Point mutations in a three-helix minibinder for a cyclic nucleotide-binding domain

The target is a cyclic nucleotide-binding domain-containing protein from the fungal family Chytriomycetaceae; the sequence used may be one domain of it. Such domains typically recognize small signaling molecules such as cyclic AMP. Every structure and every binding verdict below comes from computation, not from experiment.

Target sequence: MNESLRMEIAAHNCKELIQKVNFLRREANDGRDELFVGRIATVLIACYFVPGDVIITQGEYFILSGTVDIIVNGNHVVSFNDGAFFGEVALIANIPRTATVQASSSCSMYRLTRPDFMRILTEFEDVKQRIDVIYNERMAKVKLEEEARKLAAGTAVIS

Starting binder, 83 residues: MSKLERVFEYLLKEFEDLEKRVRFKDPDDRNLFYFFLYLFEAAAEQKRNDSDDDEDDEEIKVKELIELFDKIISLFDEYRRNR

The two are predicted to dock like this:
């Protein structure tokens, strides 16, 4: 009973969030929008922060309310508020050691783990393709360089 | 196409041109560059979604986006010089 109510509330909030976050918006008119919302809602984790909290960005975060500051090398770069989305997949790379994500207000958020997010995307090709395009455009050079370094290191060891 | 969108596309092109010219020293340089690019894109998207149809609000959003771009480029250049 509490689980059913929690799911209903999460689905309502997820609907609102998806409307605000174009990254997650469905493009296909295949009648599966409610299924998509339901899938995301079943794995959302509610997170709450107070001003000054440092946010560990394992997984994907959706800001329902509040403000988050992005700080690099002690310099404020930008702030995000309601409807913003950030996380490991959205960033395409790990957050740099020199970057801090910090709540500057009381924040209410949802977190989605990467395995759950990627699994859900396999069912929703339109969203997956959008994410794959962003990922492939930005990470292709990094992967090629890493493969070249590994090949060079492996060749040196073998010879 | 709105003024905000035209400025965004122009500045995104500047990022792409910089990407072609930058010789990343290591994965940390590359990671920071793409982190900044993500932040720029996310900020622009938030400004688009926070749309009032007021022309004055659009001019403020454009100014803020340009300031963010300039700040990011400055921070990236400083990071690279100090390594």
């Amino acid at each position: 009973m509490n689980e059913s109510l929690r799911m209903e509330i999460a689905a309502h909030n997820c609907k609102e969030l998806i409307q605000k976050v174009n990254f997650l918006r469905r493009e296909a008119n295949d009648g599966r929008d409610e299924l998509f919302v339901g899938r995301i809602a079943t794995v959302l984790i509610a997170c709450y922060f107070v001003p000054g909290d440092v946010i560990i960005t394992q997984g994907e975060y959706f800001i329902l309310s509040g403000t988050v500051d992005i700080i690099v090398n002690g310099n404020h770069v930008v702030s995000f508020n309601d409807g913003a989305f950030f996380g490991e997949v959205a960033l395409i790379a790990n957050i740099p050691r020199t970057a801090t994500v910090q709540a500057s207000s009381s924040c209410s958020m949802y977190r989605l783990t990467r395995p759950d997010f990627m699994r859900i995307l396999t069912e929703f090709e339109d969203v997956k393709q959008r994410i794959d395009v962003i990922y492939n455009e930005r990470m292709a050079k990094v992967k090629l360089e890493e493969e070249a370094r590994k090949l060079a290191a492996g060749t040196a060891v073998i010879s | 196409m709105s003024k905000l969108e035209r400025v965004f596309e122009y500045l995104l092109k500047e990022f792409e041109d910089l990407e072609k010219r930058v010789r990343f020293k290591d994965p940390d340089d590359r990671n920071l560059f793409y982190f900044f690019l993500y932040l720029f894109e996310a900020a622009a998207e938030q400004k688009r979604n926070d749309s009032d149809d007021d022309e004055d609000d659009e001019e403020i959003k454009v100014k803020e986006l340009i300031e963010l771009f300039d700040k990011i480029i400055s921070l990236f250049d400083e990071y690279r010089r100090n390594r």

The starting design is modelled as three helices, with helix 2 doing most of the work. Its Phe35 and Leu39 sit on a greasy patch of the target that includes Ile70, Leu91, Ile95, Pro96 and Phe80, while Phe36 packs on the target's Val72 and Val77. Helix 3 extends the contact through Leu68, Lys71 and Ile72, all against the target's Val77, and through Leu75 against Asn75. Around this core, binder acids face target bases: Glu19 pairs with Lys141, and Glu41 with Arg138. Each variant below is compared with the parent, meaning the best-ranked design so far, and a mutation is carried forward only if its variant outranks that parent.

1. The first mutation is Phe35Tyr, in the middle of helix 2. It is computed to be favorable, by a plain margin, and becomes part of the parent. Phe35 packs on the target's Ile70, Leu91, Ile95, Pro96 and Ala99; Tyr35 keeps all of these and adds Val72. Nearby, the side chain of binder Tyr38 shifts its hydrogen bond from the backbone of the target's Phe85 to that of Gly87, and Gln46 now packs on Ala84. Since the aromatic ring is kept, the added hydroxyl is probably what helps, although no hydrogen bond from it is seen.

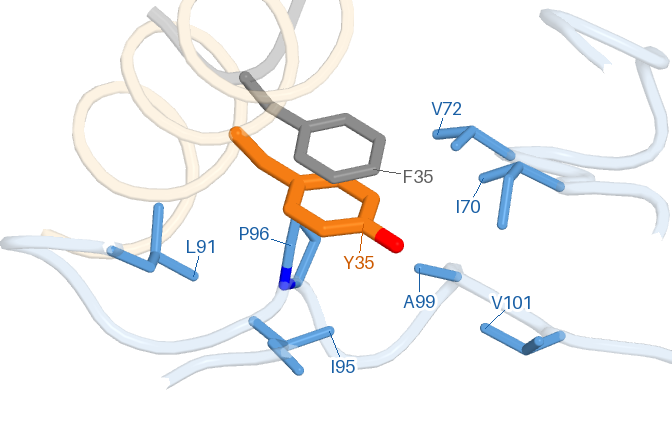
Close-up of Phe35Tyr, with the old side chain in gray, the new one in orange and target residues Ile70, Val72, Leu91, Ile95, Pro96, Ala99 and Val101 in blue. Each close-up shows one of several predicted models, with close polar atoms joined by dashes; the text follows the consensus of the predictions, so the two can differ.

2. Asn31Ser changes a residue near the start of helix 2. The variant is computed to be neutral, and the parent stands. The side chain of Asn31 hydrogen-bonds to the backbone of the target's Asn94 and packs on Asn94 and Pro96. Ser31 keeps the hydrogen bond and the packing on Pro96 but no longer packs on Asn94. Serine is smaller yet still polar, which may be enough here.

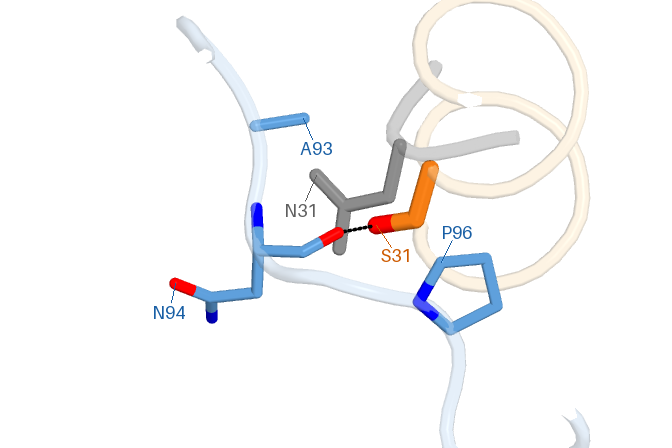
Close-up of Asn31Ser with target residues Ala93, Asn94 and Pro96.

3. Lys20Leu, toward the end of helix 1, swaps a charged side chain for a greasy one. It is computed to be neutral, so Lys20 stays. Neither the binder's Lys20 nor Leu20 holds a steady contact with the target, which probably explains the flat result. The variant does show a salt bridge between binder Arg30 and the target's Glu145, without any visible benefit to the ranking.

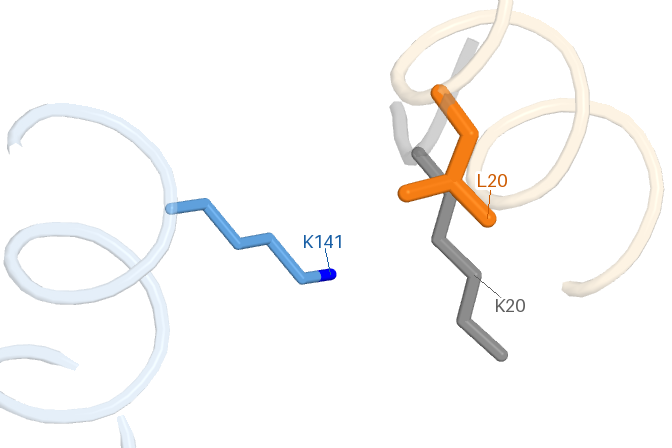
Close-up of Lys20Leu with target residue Lys141.

4. With Leu75Pro, the mutation falls within helix 3. It is computed to be strongly unfavorable and is dropped. In the parent, Leu75 packs on the target's Asn75. For the variant, the model does not settle on a trustworthy placement, so its contacts cannot be read. Proline commonly disrupts helices, and damage to helix 3 is a likelier cause than the loss of one modest contact.

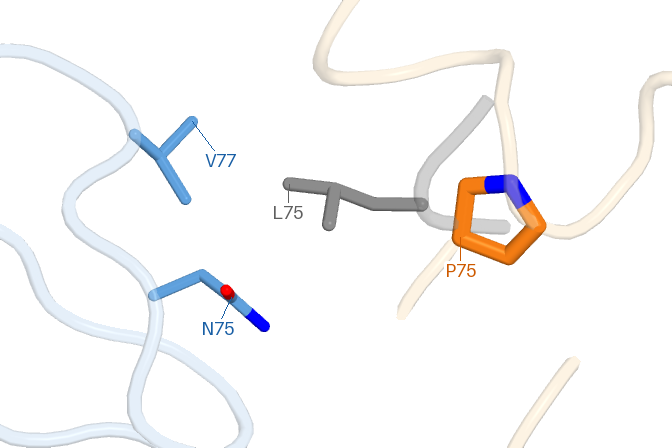
Close-up of Leu75Pro, the variant laid onto the earlier design's pose, with target residues Asn75 and Val77.

5. Phe24Leu sits in the loop between helices 1 and 2. This variant is computed to be neutral and is not adopted. In the parent, residue 24 reaches the target's Arg149 through a hydrogen bond from its own backbone, not its side chain. That bond is absent in the variant, where Leu24 only grazes Glu145, and a salt bridge between binder Asp28 and the target's Arg97 disappears as well. Leucine is still hydrophobic, and the aromatic ring of Phe24 seems to contribute little.

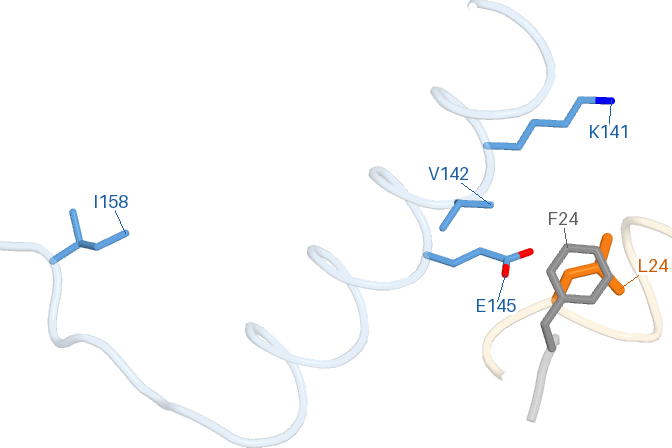
Close-up of Phe24Leu with target residues Lys141, Val142, Glu145 and Ile158.

6. Leu37Arg places a positive charge on helix 2. It is computed to be favorable, again by a plain margin, and joins Phe35Tyr in the parent. Leu37 has no steady contact with the target, whereas Arg37 lies close to the target's Arg138, a pairing of like charges that should not help by itself. Elsewhere, binder Pro27 now packs on Glu145, Glu146 and Arg149, and Asp28 loses its salt bridge with Arg97. These contacts do not clearly explain the gain.

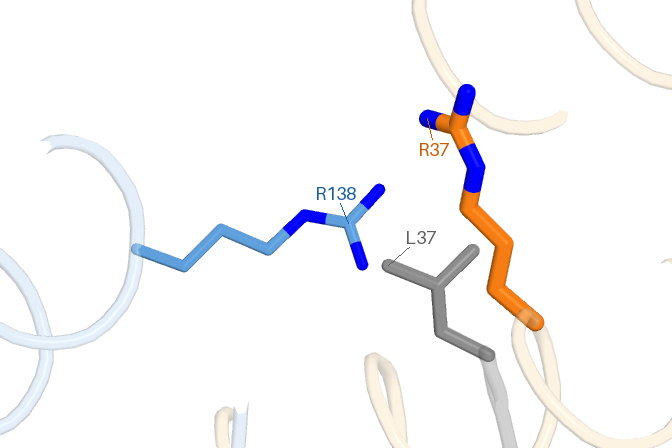
Close-up of Leu37Arg with target residue Arg138.

7. Glu45Gln, farther along helix 2, removes a negative charge while hardly changing the side chain's size. It is computed to be strongly unfavorable, and Glu45 remains. The side chain of Glu45 hydrogen-bonds to the backbone of the target's Asn22 and packs on Asn22 and Phe85. Gln45 merely brushes Lys20 and Asn22, and Pro27 loses its packing on Glu145, Glu146 and Arg149. With size nearly constant, the lost charge is the likeliest culprit.

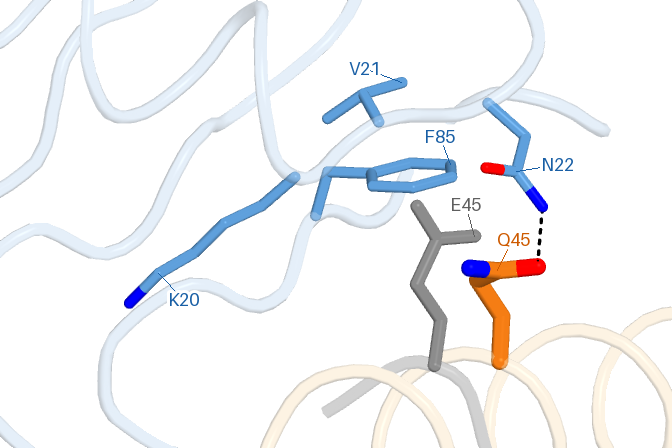
Close-up of Glu45Gln with target residues Lys20, Val21, Asn22 and Phe85.

8. Asn31Glu returns to position 31, this time with an acid. The outcome is computed to be neutral, and Asn31 is kept. Asn31 hydrogen-bonds to the backbone of the target's Asn94 and packs on that residue. Glu31 still packs there and bonds to the side chain of Asn94 instead, but it also comes close to the target's Glu146, which is negative too. The preserved polar contact may offset that repulsion.

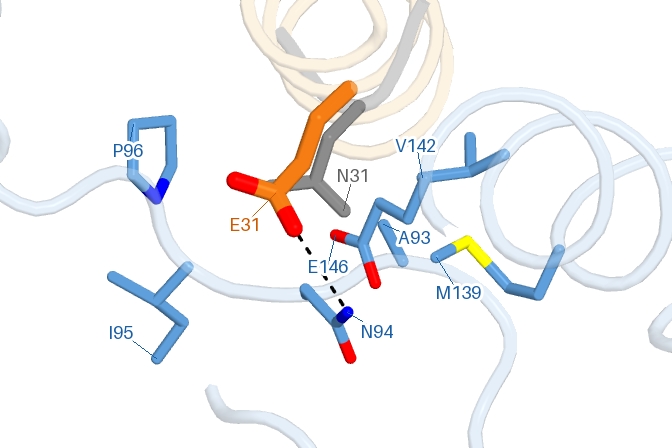
Close-up of Asn31Glu with target residues Ala93, Asn94, Ile95, Pro96, Met139, Val142 and Glu146.

9. Ile73Val trims one carbon from a side chain on helix 3. It is computed to be neutral and goes no further. Neither Ile73 nor Val73 makes a steady contact with the target, and the two are alike in character, so little change is expected. The hydrogen bond from Asn31 to the backbone of the target's Asn94 is lost in this variant, yet the ranking holds.

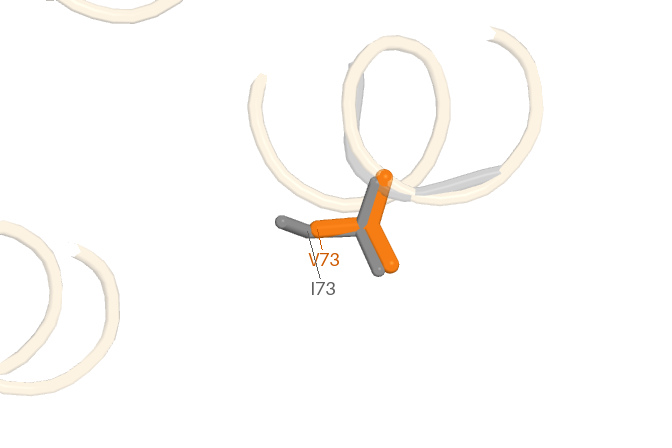
Close-up of Ile73Val, where no target residue is close enough to be drawn.

10. Glu19Ala, near the end of helix 1, takes away an acid. The variant is computed to be neutral, leaving the parent unchanged. Glu19 forms a salt bridge with the target's Lys141; Ala19 packs on Glu145 and makes a backbone hydrogen bond to Arg149. Binder Glu16 now pairs with Lys141, and Lys20 packs on Glu145, while Pro27 gives up its contacts with Glu145, Glu146 and Arg149. The salt bridge from position 19 itself appears dispensable.

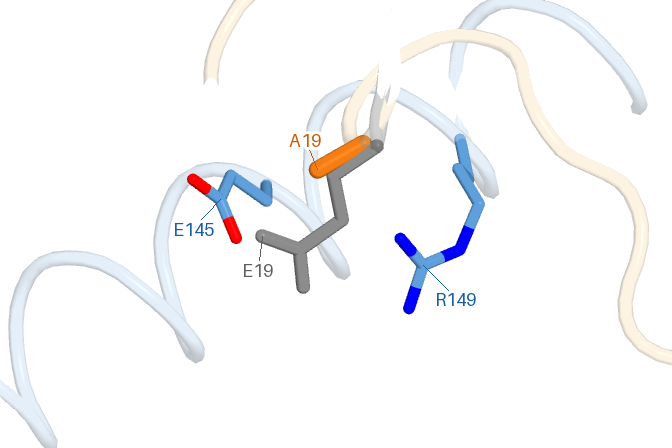
Close-up of Glu19Ala, the old binder laid onto the new pose, with target residues Glu145 and Arg149.

11. Asn49Ser is a mutation toward the end of helix 2. It is computed to be neutral, and Asn49 stays in place. The side chain of Asn49 hydrogen-bonds to the backbone of the target's Lys20 and packs on the same residue. Ser49 retains the packing but not the hydrogen bond, which suggests that this bond adds little to the prediction.

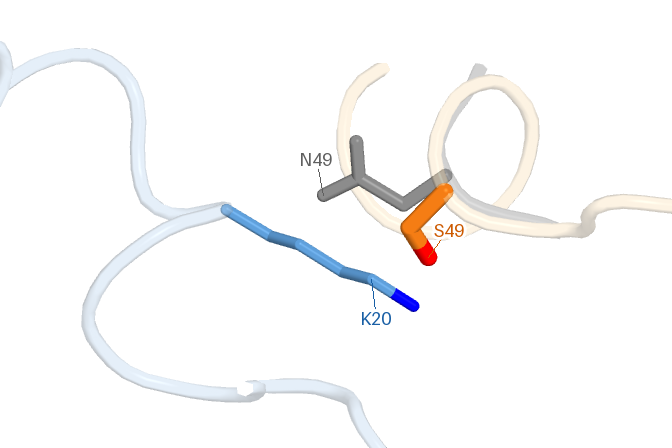
Close-up of Asn49Ser with target residue Lys20.

12. Asp26Glu lengthens an acid in the loop before helix 2. The change is computed to be neutral and is not carried forward. Asp26 packs on the target's Arg149 and forms a salt bridge with it, while Glu26 hardly reaches it. Tyr38 gains packing on Gly87, Pro27 loses Glu145, and Asn31 loses its hydrogen bond to Asn94. The charge is the same but the longer side chain pairs less well, so this salt bridge, too, seems to count for little.

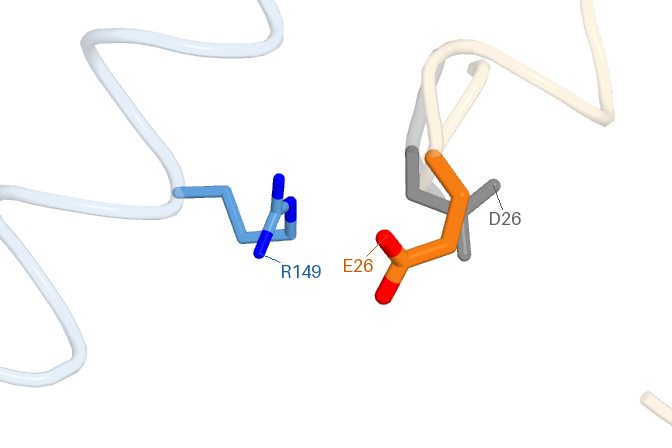
Close-up of Asp26Glu with target residue Arg149.

13. Gln46Leu replaces a polar side chain on helix 2 with a greasy one. It is computed to be neutral, and the parent keeps Gln46. Gln46 hydrogen-bonds to the side chain of the target's Asn81 and packs on Ala84. Leu46 loses the bond but packs on both Gly83 and Ala84. Away from the site, Asn31 loses its hydrogen bond to Asn94 and Leu68 its packing on Val77. Added hydrophobic contact may make up for the missing polar one.

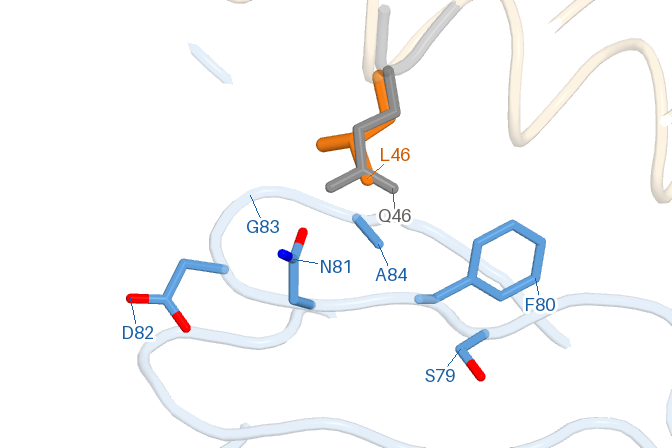
Close-up of Gln46Leu with target residues Ser79, Phe80, Asn81, Asp82, Gly83 and Ala84.

14. Glu19Lys revisits position 19 and reverses its charge. This is computed to be neutral as well, and Glu19 remains. The salt bridge with the target's Lys141 is gone, and Lys19 has no steady contact in its place. Tyr34 gains packing on Ile92 and Lys141, Tyr38 gains Gly87, and Pro27 loses Glu146 and Arg149. Having no firm contact, the new lysine probably avoids serious repulsion from Lys141.

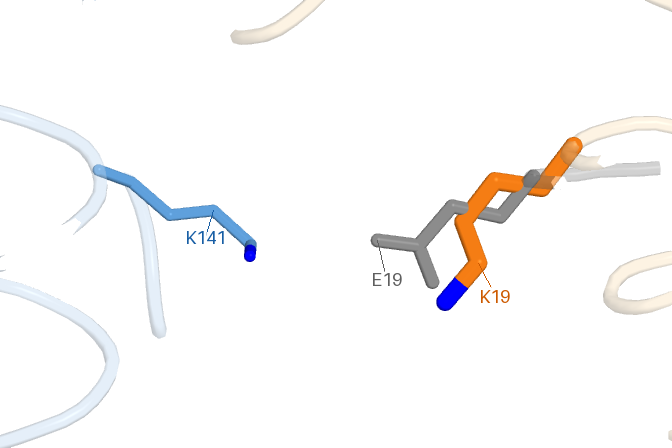
Close-up of Glu19Lys with target residue Lys141.

15. Glu41Leu exchanges an acid on helix 2 for a greasy side chain. It is computed to be unfavorable, by a plain margin, and is rejected. Both Glu41 and Leu41 touch the target's Arg138 only lightly. Gln46 gains hydrogen bonds to the backbone of Asn81 and Asp82, while Pro27 loses its packing on Glu145, Glu146 and Arg149. The likeliest cost is the loss of a negative charge near the positive Arg138.

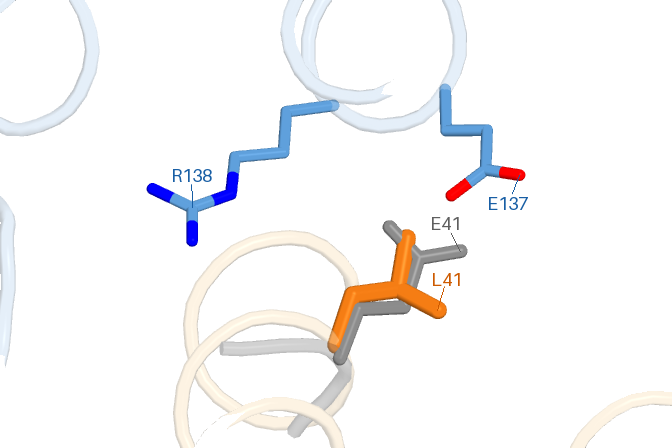
Close-up of Glu41Leu, the old binder laid onto the new pose, with target residues Glu137 and Arg138.

The best design overall is therefore the parent carrying Phe35Tyr and Leu37Arg. It is computed to be strongly favorable relative to the starting design, and its predicted interface is a confident one.

Final binder: MSKLERVFEYLLKEFEDLEKRVRFKDPDDRNLFYYFRYLFEAAAEQKRNDSDDDEDDEEIKVKELIELFDKIISLFDEYRRNR

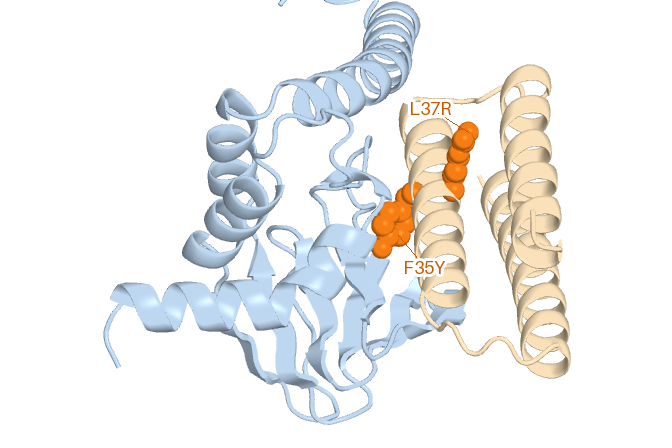
The whole final complex, with the target in pale blue, the binder in pale orange and the side chains that differ from the start as orange spheres.

What the predictions favor for this target is a helix that lays large hydrophobic side chains on the patch around Ile70, Val72, Leu91, Ile95 and Pro96. Position 35 is central: an aromatic ring fits, and tyrosine is preferred to phenylalanine. Phe36, Leu39, Leu68 and Ile72 extend this greasy contact along the target's Val72, Val77, Val78 and Phe80, though none of them is tested by mutation.

Acids matter most at two places on helix 2. Position 45 calls for glutamate beside the target's Asn22 and Phe85, since even glutamine is predicted to cost a great deal. Position 41 favors glutamate over leucine near Arg138. Arginine is preferred to leucine at position 37, for reasons the contacts leave open.

Not every polar contact deserves the same protection. The salt bridges from positions 19 and 26 and the hydrogen bonds from 46 and 49 can be lost with little predicted effect, and position 31 accepts asparagine, serine or glutamate. Positions 20, 24 and 73 also tolerate the single changes tried. The things to avoid are proline at position 75 in helix 3, and the removal of the negative charges at 41 and 45.